The target is a BLUF domain-containing protein: MFRLIYVSDVNQDLLDSDALASLLTKARKNNAELDLTGMLLCDYVNFFQVLEGDEQQVRKLFDVIKRDQRHTNVVIVAEESCSDRLFGQWRMGFSSLENVDKQDLSRLNAEEAKALAATYANFHEKS

The starting binder is a nanobody, numbered sequentially along its chain: QVQLVESGGGLVQAGGSLRLSCAASGYTSKIFTQGWFRQAPGKEREGVAAMIVDIGLTLYADSVKGRFTISRDKGKNTVYLQMDSLKPEDTATYYCAAIVLTEGGVLTRHWGQGTQVTVSS

A model of the two together, with the target as the first chain:
């Protein structure tokens, strides 16, 4: 099983509450069809996303994600082979970070990104 | 071996405040995250607050935002949880947790023993 983590810059001209809801609906449908799981974090400056599943399917979906107009400067920050899903109960979990903190997700290295993903996996309810 | 030691728990009336501490020790490993989880009787353990220590990114559960503040002593591997405006629903055992890079290059999660916080109405 494969895990890919990317960070991107939110396109603030295109992202409002309706666009975000539409993005999550589409992501959950695509993940269900491809047997993928994951988590999306958004602080309205950056997206941080984790995708888990079969490597070919993850990479195929990531190629689609790169072309989505709702973000730019999409950078893979971590890739790893894994035995277990962090987000196995979620087709795509979602959390917004508090805008007040204005955290700079674009500066994460691979080990920081994996640690953030693991921390969020523990924060979310598991079925 | 990394050890996490919590302190600062206790009994407090609703509306009161407590400050928890979590000191990490054992050997010189890189701590990537340090934070707090809690477990009330009959419930699953849930995340409360965490920090990615090198960049200061903070995470809070929705139920504690605006009331709890996580902070770190930069000279020590110690994080604090300032808990203000406490409610009876905050009653739980609070556990410190950390994700650490070991000498073998593996990220591992470590837990403290827990400290009890009881908020009376």
């Amino acid at each position: 099983m494969f895990r890919l983590i990317y960070v991107s810059d939110v396109n603030q001209d295109l992202l409002d509450s309706d666009a975000l809801a539409s993005l999550l609906t589409k992501a959950r449908k695509n993940n269900a069809e491809l047997d993928l799981t994951g988590m999306l974090l958004c602080d309205y400056v950056n997206f941080f996303q984790v995708l888990e599943g079969d490597e070919q399917q993850v990479r195929k979906l990531f190629d689609v994600i790169k072309r989505d107009q709702r973000h730019t400067n999409v950078v893979i920050v971590a890739e790893e082979s894994c035995s277990d899903r962090l987000f196995g109960q979620w087709r795509m979990g979602f959390s917004s970070l508090e805008n007040v903190d204005k955290q700079d997700l674009s500066r994460l290295n691979a080990e920081e990104a994996k640690a953030l993903a693991a921390t969020y996996a523990n924060f979310h309810e598991k079925s | 071996q990394v050890q996490l030691v919590e302190s600062g728990g206790g009994l407090v009336q609703a509306g009161g405040s407590l400050r928890l501490s979590c000191a990490a020790s054992g050997y010189t490993s890189k701590i990537f995250t340090q934070g707090w989880f809690r477990q009330a009787p009959g419930k699953e353990r849930e995340g409360v607050a965490a920090m990615i220590v090198d960049i200061g990114l903070t995470l809070y559960a929705d139920s504690v935002k605006g009331r709890f503040t996580i902070s770190r002593d930069k000279g020590k591997n110690t994080v604090y949880l300032q808990m203000d405006s406490l409610k009876p629903e905050d009653t739980a055992t609070y556990y410190c947790a950390a994700i650490v890079l070991t000498e073998g290059g593996v990220l591992t999660r470590h837990w403290g023993q827990g400290t009890q916080v009881t908020v009376s109405s």

All structures and binding effects described here are computed rather than measured.

Against the target, the Leu59Gly/Ile99Met mutant is predicted to perform worse than the starting design, which remains the running best. Binder Leu59, in CDR2, rests against target Thr119, Tyr120 and Phe123, whereas Ile99 in CDR3 only grazes target Ala118 and Thr119. The mutant has no reliable pose. Glycine probably leaves a hydrophobic patch uncovered, although the two substitutions cannot be separated.

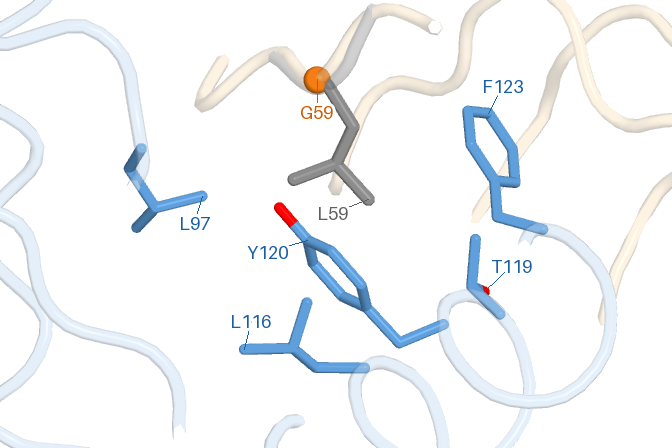
Leu59Gly laid onto the earlier pose, with the old side chain gray, the new one orange and target residues, including Thr119, Tyr120 and Phe123, blue. Each close-up shows one of several predicted models, with close polar atoms joined by dashes; a bond that most other predictions lack is treated as absent in the text.

Carrying Phe32Asn, Ile55Tyr, Leu57Thr and Leu59Phe, the binder is expected to bind worse than the running best. Originally, Phe32 in CDR1 meets target Glu111, Glu112 and Ala115, while Ile55 and Leu57 in CDR2 together cover target Gln103, Leu105, Leu108 and Leu116. The mutant cannot be placed with confidence; lost nonpolar surface at 32 and 57 or added bulk at 55 and 59 could be responsible.

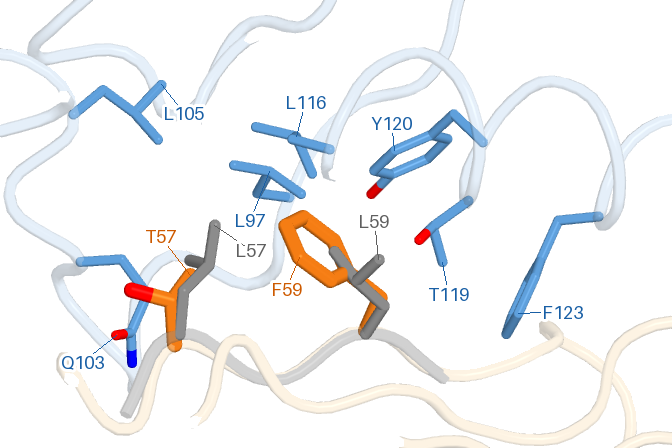
Leu59Phe and Leu57Thr laid onto the earlier pose near target Leu105, Leu116, Tyr120 and Phe123.

Binding is next modelled for Leu59Asn with Leu101Val, which together hurt it. Asparagine puts a polar amide where leucine faced target Tyr120 and Phe123, and valine shortens a CDR3 side chain that scarcely reaches target Glu111. A polarity mismatch at 59 is plausible, but no dependable pose confirms it.

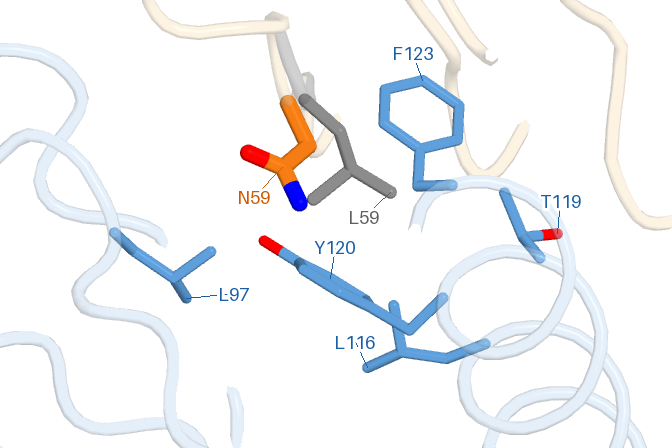
Leu59Asn laid onto the earlier pose near target Thr119, Tyr120 and Phe123.

The Ala50Arg substitution is predicted to leave the binder less able to bind the target. Ala50, in CDR2, sits against target Phe123, and the mutant's placement is uncertain. This single change suggests that a long, charged side chain fits poorly where a methyl group meets the aromatic ring.

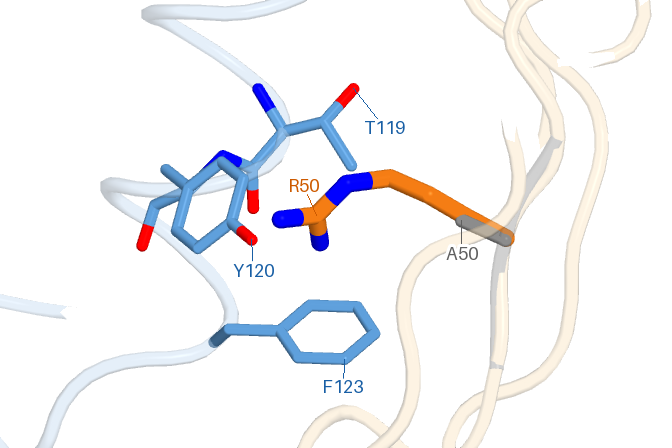
Ala50Arg laid onto the earlier pose near target Thr119, Tyr120 and Phe123.

Relative to the running best, still the starting design, Phe32Leu seems to favor complex formation in the model and is carried forward. Leucine keeps the contacts with target Glu111 and Ala115 but gives up Glu112. Binder Ile52, Ile55 and Leu107 now reach target Glu112, Arg107 and Lys114, respectively, so the smaller hydrophobic residue may let neighboring loops settle closer.

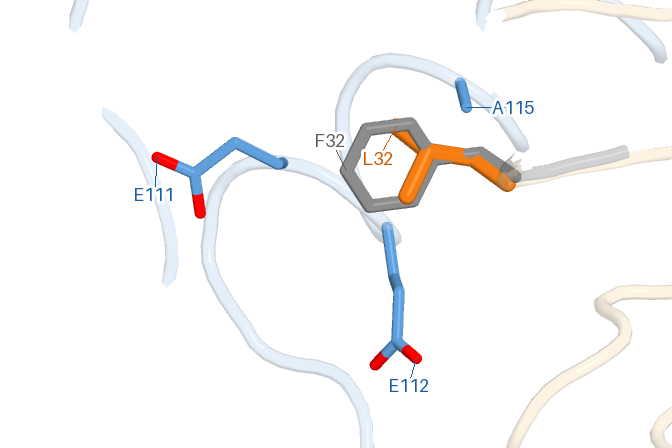
Phe32Leu beside target Glu111, Glu112 and Ala115.

The prediction for Asp54Arg with Ile55Val is likely better binding, and both join the running best. Asp54 in CDR2 held a negative charge close to target Glu112. Arginine instead forms a salt bridge with that glutamate and a hydrogen bond to the backbone of target Arg107. Val55 retains target Arg107 but loses Leu108, and binder Leu107 gains target Ala115. Turning repulsion into attraction is a reasonable explanation, though neither substitution is tested alone.

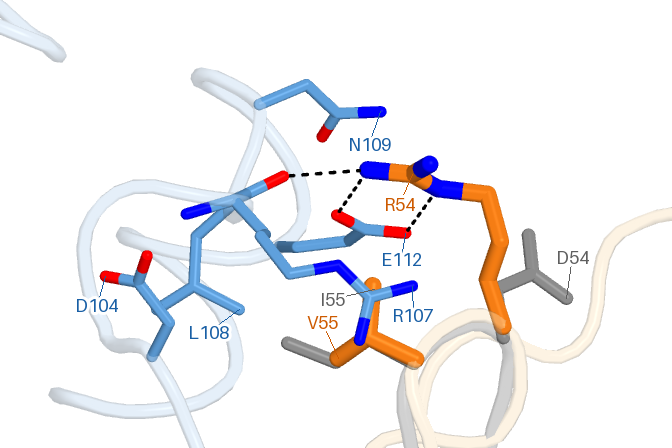
Asp54Arg and Ile55Val beside target Arg107, Leu108 and Glu112.

Against the target, the Ala50Pro/Leu57Tyr/Leu101Phe/Arg109Ser mutant is predicted to perform far worse than the running best. Pro50 adds target Thr119, and Tyr57 spreads onto target Leu97 and Asn99 and hydrogen-bonds to Asp43. However, Ser109 in CDR3 makes no lasting contact, Val55 leaves target Arg107, and binder Lys65 loses its hydrogen bond to the backbone of target Ser96. These mixed changes do not explain so large a drop.

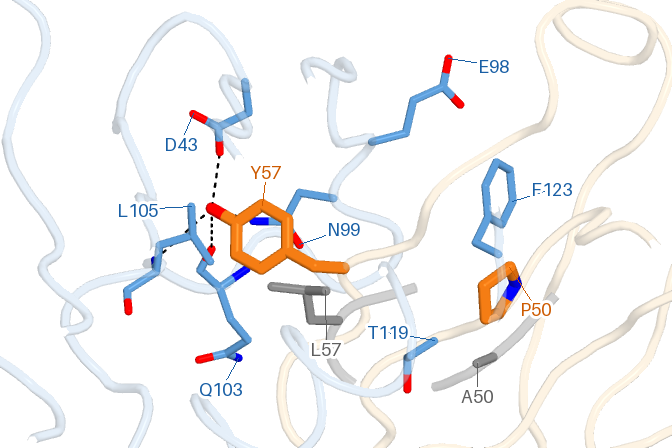
Leu57Tyr and Ala50Pro beside target Asp43, Asn99, Thr119 and Phe123.

Carrying Leu32Phe, Ile52Pro, Leu57Ile and Ile99Lys, the binder is expected to bind much worse than the running best. The pose shifts: Pro52 trades target Leu108 and Glu112 for Ala115 and Thr119, and Ile57 moves off target Gln103 and Leu105. Lys99 gains a salt bridge with target Glu125, but framework Phe37 loses target Phe123, and Arg54 loses its hydrogen bond to target Arg107. The new charge pair apparently cannot offset the rearrangement.

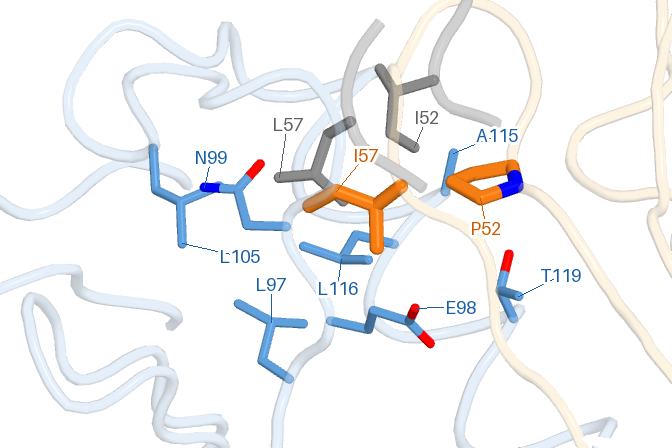
Leu57Ile and Ile52Pro beside target Leu97, Asn99, Leu116 and Thr119.

Binding is modelled for Leu32Pro, Ala50Lys, Leu59Glu and Arg109Leu, which together hurt it severely. No trustworthy pose emerges. Charges replace both Ala50, beside target Phe123, and Leu59, which covers target Leu116, Tyr120 and Phe123. Burying them would probably be costly, and proline may also distort CDR1.

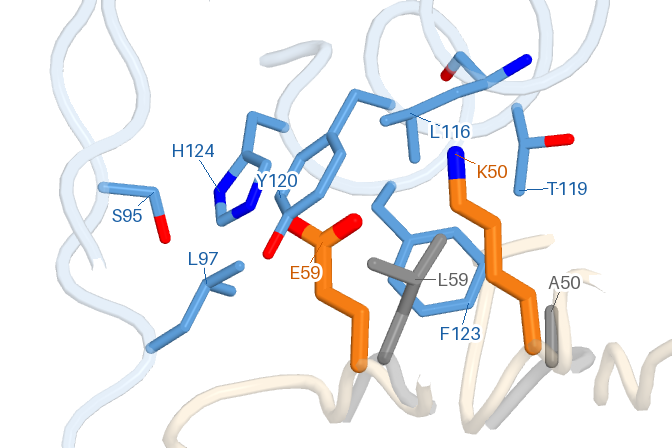
Leu59Glu and Ala50Lys laid onto the earlier pose near target Leu116, Tyr120 and Phe123.

The Leu101Phe/Arg109Lys mutant is predicted to be less able to bind than the running best. Phe101 meets target Glu111 just as leucine did. Arg109 lightly brushed target Ala118, Thr119 and Asn122, whereas lysine keeps the charge but brushes only Asn122. Such small differences leave the cause unclear.

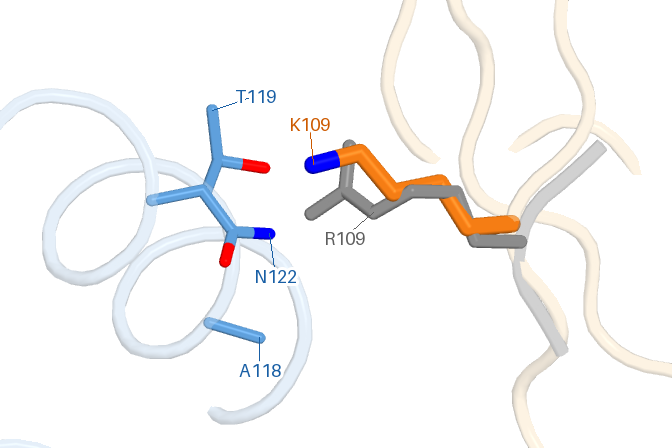
Arg109Lys beside target Ala118, Thr119 and Asn122.

Relative to the running best, the combination of Leu32Asp, Leu57Asn, Ile99Gln and Leu101Phe strongly disfavors complex formation in the model. The pose is unresolved, but three aliphatic contact residues become polar. Asp32 may be repelled by target Glu111, while Asn57 and Gln99 may poorly match target Leu105, Ala115 and Ala118, which their predecessors covered.

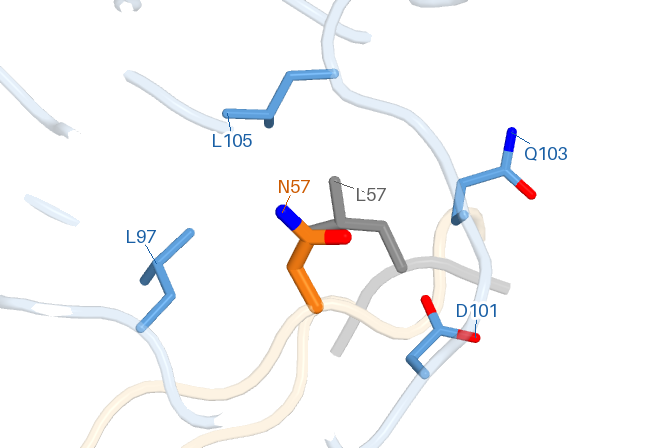
Leu57Asn with target Leu97, Gln103 and Leu105.

For Ile52Trp, the prediction is essentially no change, and the running best keeps isoleucine. Tryptophan hydrogen-bonds to the backbone of target Glu112, retains Leu116, and exchanges Leu108 for Ala115 and Thr119. Meanwhile, binder Leu32 and Thr33 lose target Ala115, and Ala50 loses target Phe123, so gains and losses may cancel.

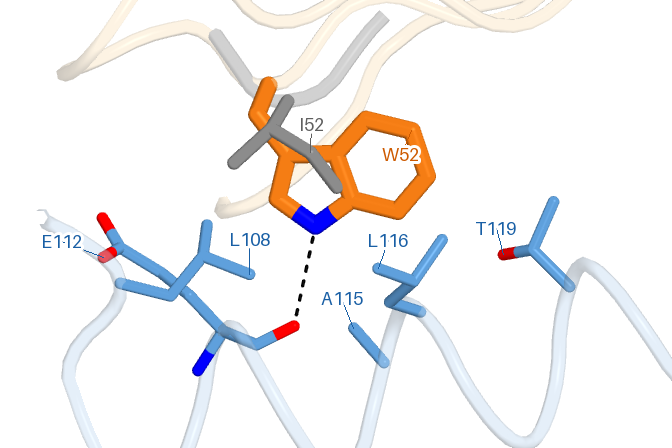
Ile52Trp beside target Glu112, Ala115, Leu116 and Thr119.

Against the target, the Ile52Trp/Gly56His/Leu101Pro/Gly105Ser mutant is predicted to perform better and becomes the running best. Where Gly56 in CDR2 had no stable partner, histidine lies against target Asp101 and Lys102, hydrogen-bonds to the Lys102 backbone, and bonds through its own backbone to target Asp104. Trp52 repeats its earlier contacts, Pro101 keeps target Glu111, Ser105 skims target Lys114, and binder Arg109 gains a hydrogen bond to target Asn122. Since Ile52Trp alone is neutral, the gain appears to need at least one other substitution; His56 is a plausible contributor but is not isolated.

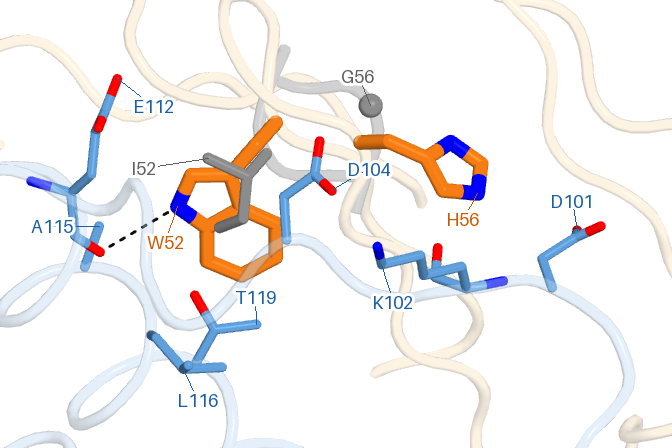
Ile52Trp and Gly56His beside target Asp101, Lys102, Asp104, Glu112 and Leu116.

Carrying Val55Ile, Leu57Glu, Ile99Leu and Ser105Ile, the binder is expected to bind far worse than the running best. Its position on the target is uncertain. Glu57 introduces a charge where leucine touched target Gln103 and Leu116, and Ile105 adds bulk near target Lys114. Either could matter, as could the more conservative changes at 55 and 99.

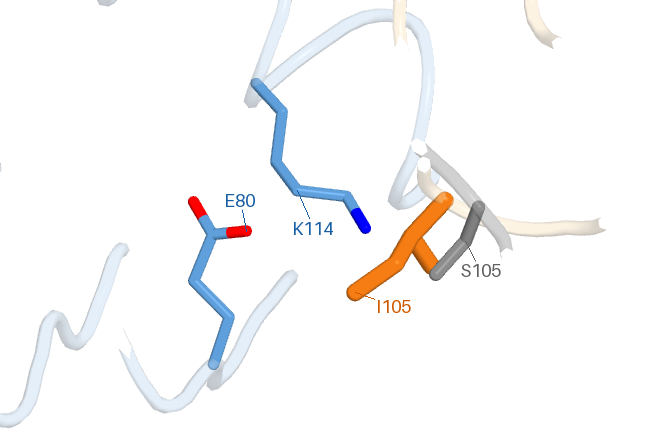
Ser105Ile laid onto the earlier pose near target Glu80 and Lys114.

Binding is modelled for Gln34Met with Val106Ser, which neither help nor hurt it appreciably and are not retained. These CDR1 and CDR3 positions make no persistent target contact before or after substitution, consistent with the neutral result.

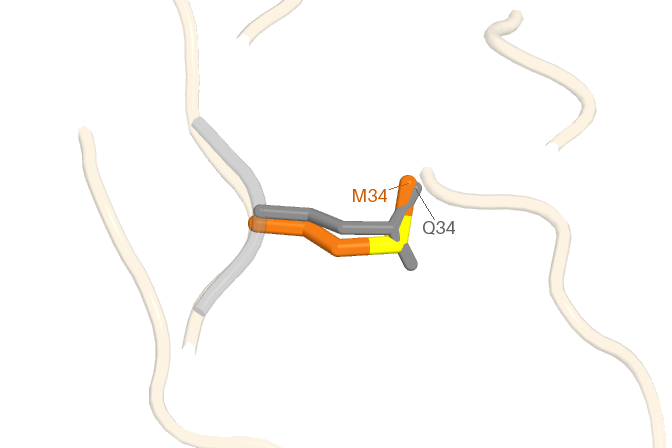
Gln34Met, with no target residue close enough to be drawn.

The Ser105Phe substitution is predicted to leave the binder less able to bind than the running best. The ring settles against target Glu111, replacing serine's faint contact with target Lys114, while binder Leu59 loses target Leu116. Bulk in this part of CDR3 may therefore disturb packing elsewhere.

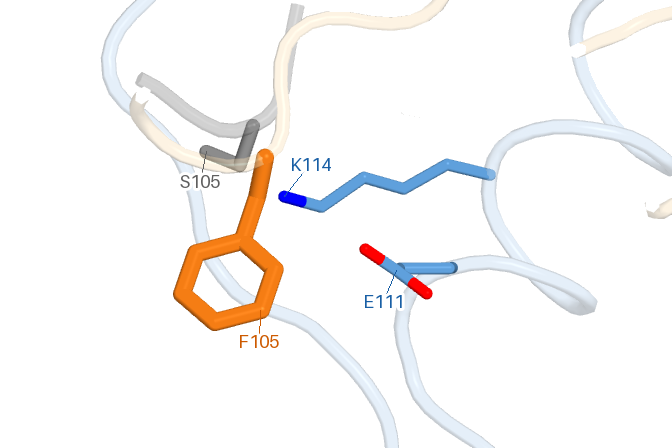
Ser105Phe beside target Glu111 and Lys114.

The best design overall carries Phe32Leu, Ile52Trp, Asp54Arg, Ile55Val, Gly56His, Leu101Pro and Gly105Ser. It is predicted to bind far better than the starting design, with moderate confidence in the modelled interface. Its sequence is: QVQLVESGGGLVQAGGSLRLSCAASGYTSKILTQGWFRQAPGKEREGVAAMWVRVHLTLYADSVKGRFTISRDKGKNTVYLQMDSLKPEDTATYYCAAIVPTEGSVLTRHWGQGTQVTVSS

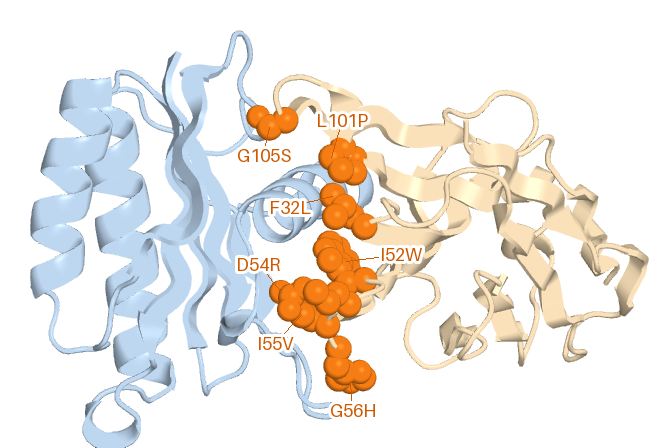
The final complex, with the target pale blue, the binder pale orange and side chains that differ from the start shown as orange spheres.

The predictions favor a binder whose CDR2 carries most of the interface, covering the target's helical face from Glu111 to Phe123 and the neighboring stretch from Asp101 to Arg107. Its nonpolar contacts come from isoleucine or tryptophan at 52, valine at 55 and leucines at 57 and 59, supported by framework Phe37 against target Phe123. The favored polar contacts, each introduced alongside other substitutions, come from Arg54 pairing with target Glu112 and His56 hydrogen-bonding to target Lys102 and Asp104. Outside CDR2, leucine is preferred to phenylalanine at binder position 32, Ile99 and Leu107 cover target Ala115, and Arg109 reaches target Asn122.

The predictions most directly disfavor arginine at binder position 50 and phenylalanine at 105, suggesting that both sites should stay small. Every mutant that replaces Leu57 or Leu59 also fares worse, even with another hydrophobic residue, although each carries additional changes. More tentatively, they argue against acidic side chains near target Glu111 and Glu112, and against charges on the patch formed by target Leu116, Tyr120 and Phe123.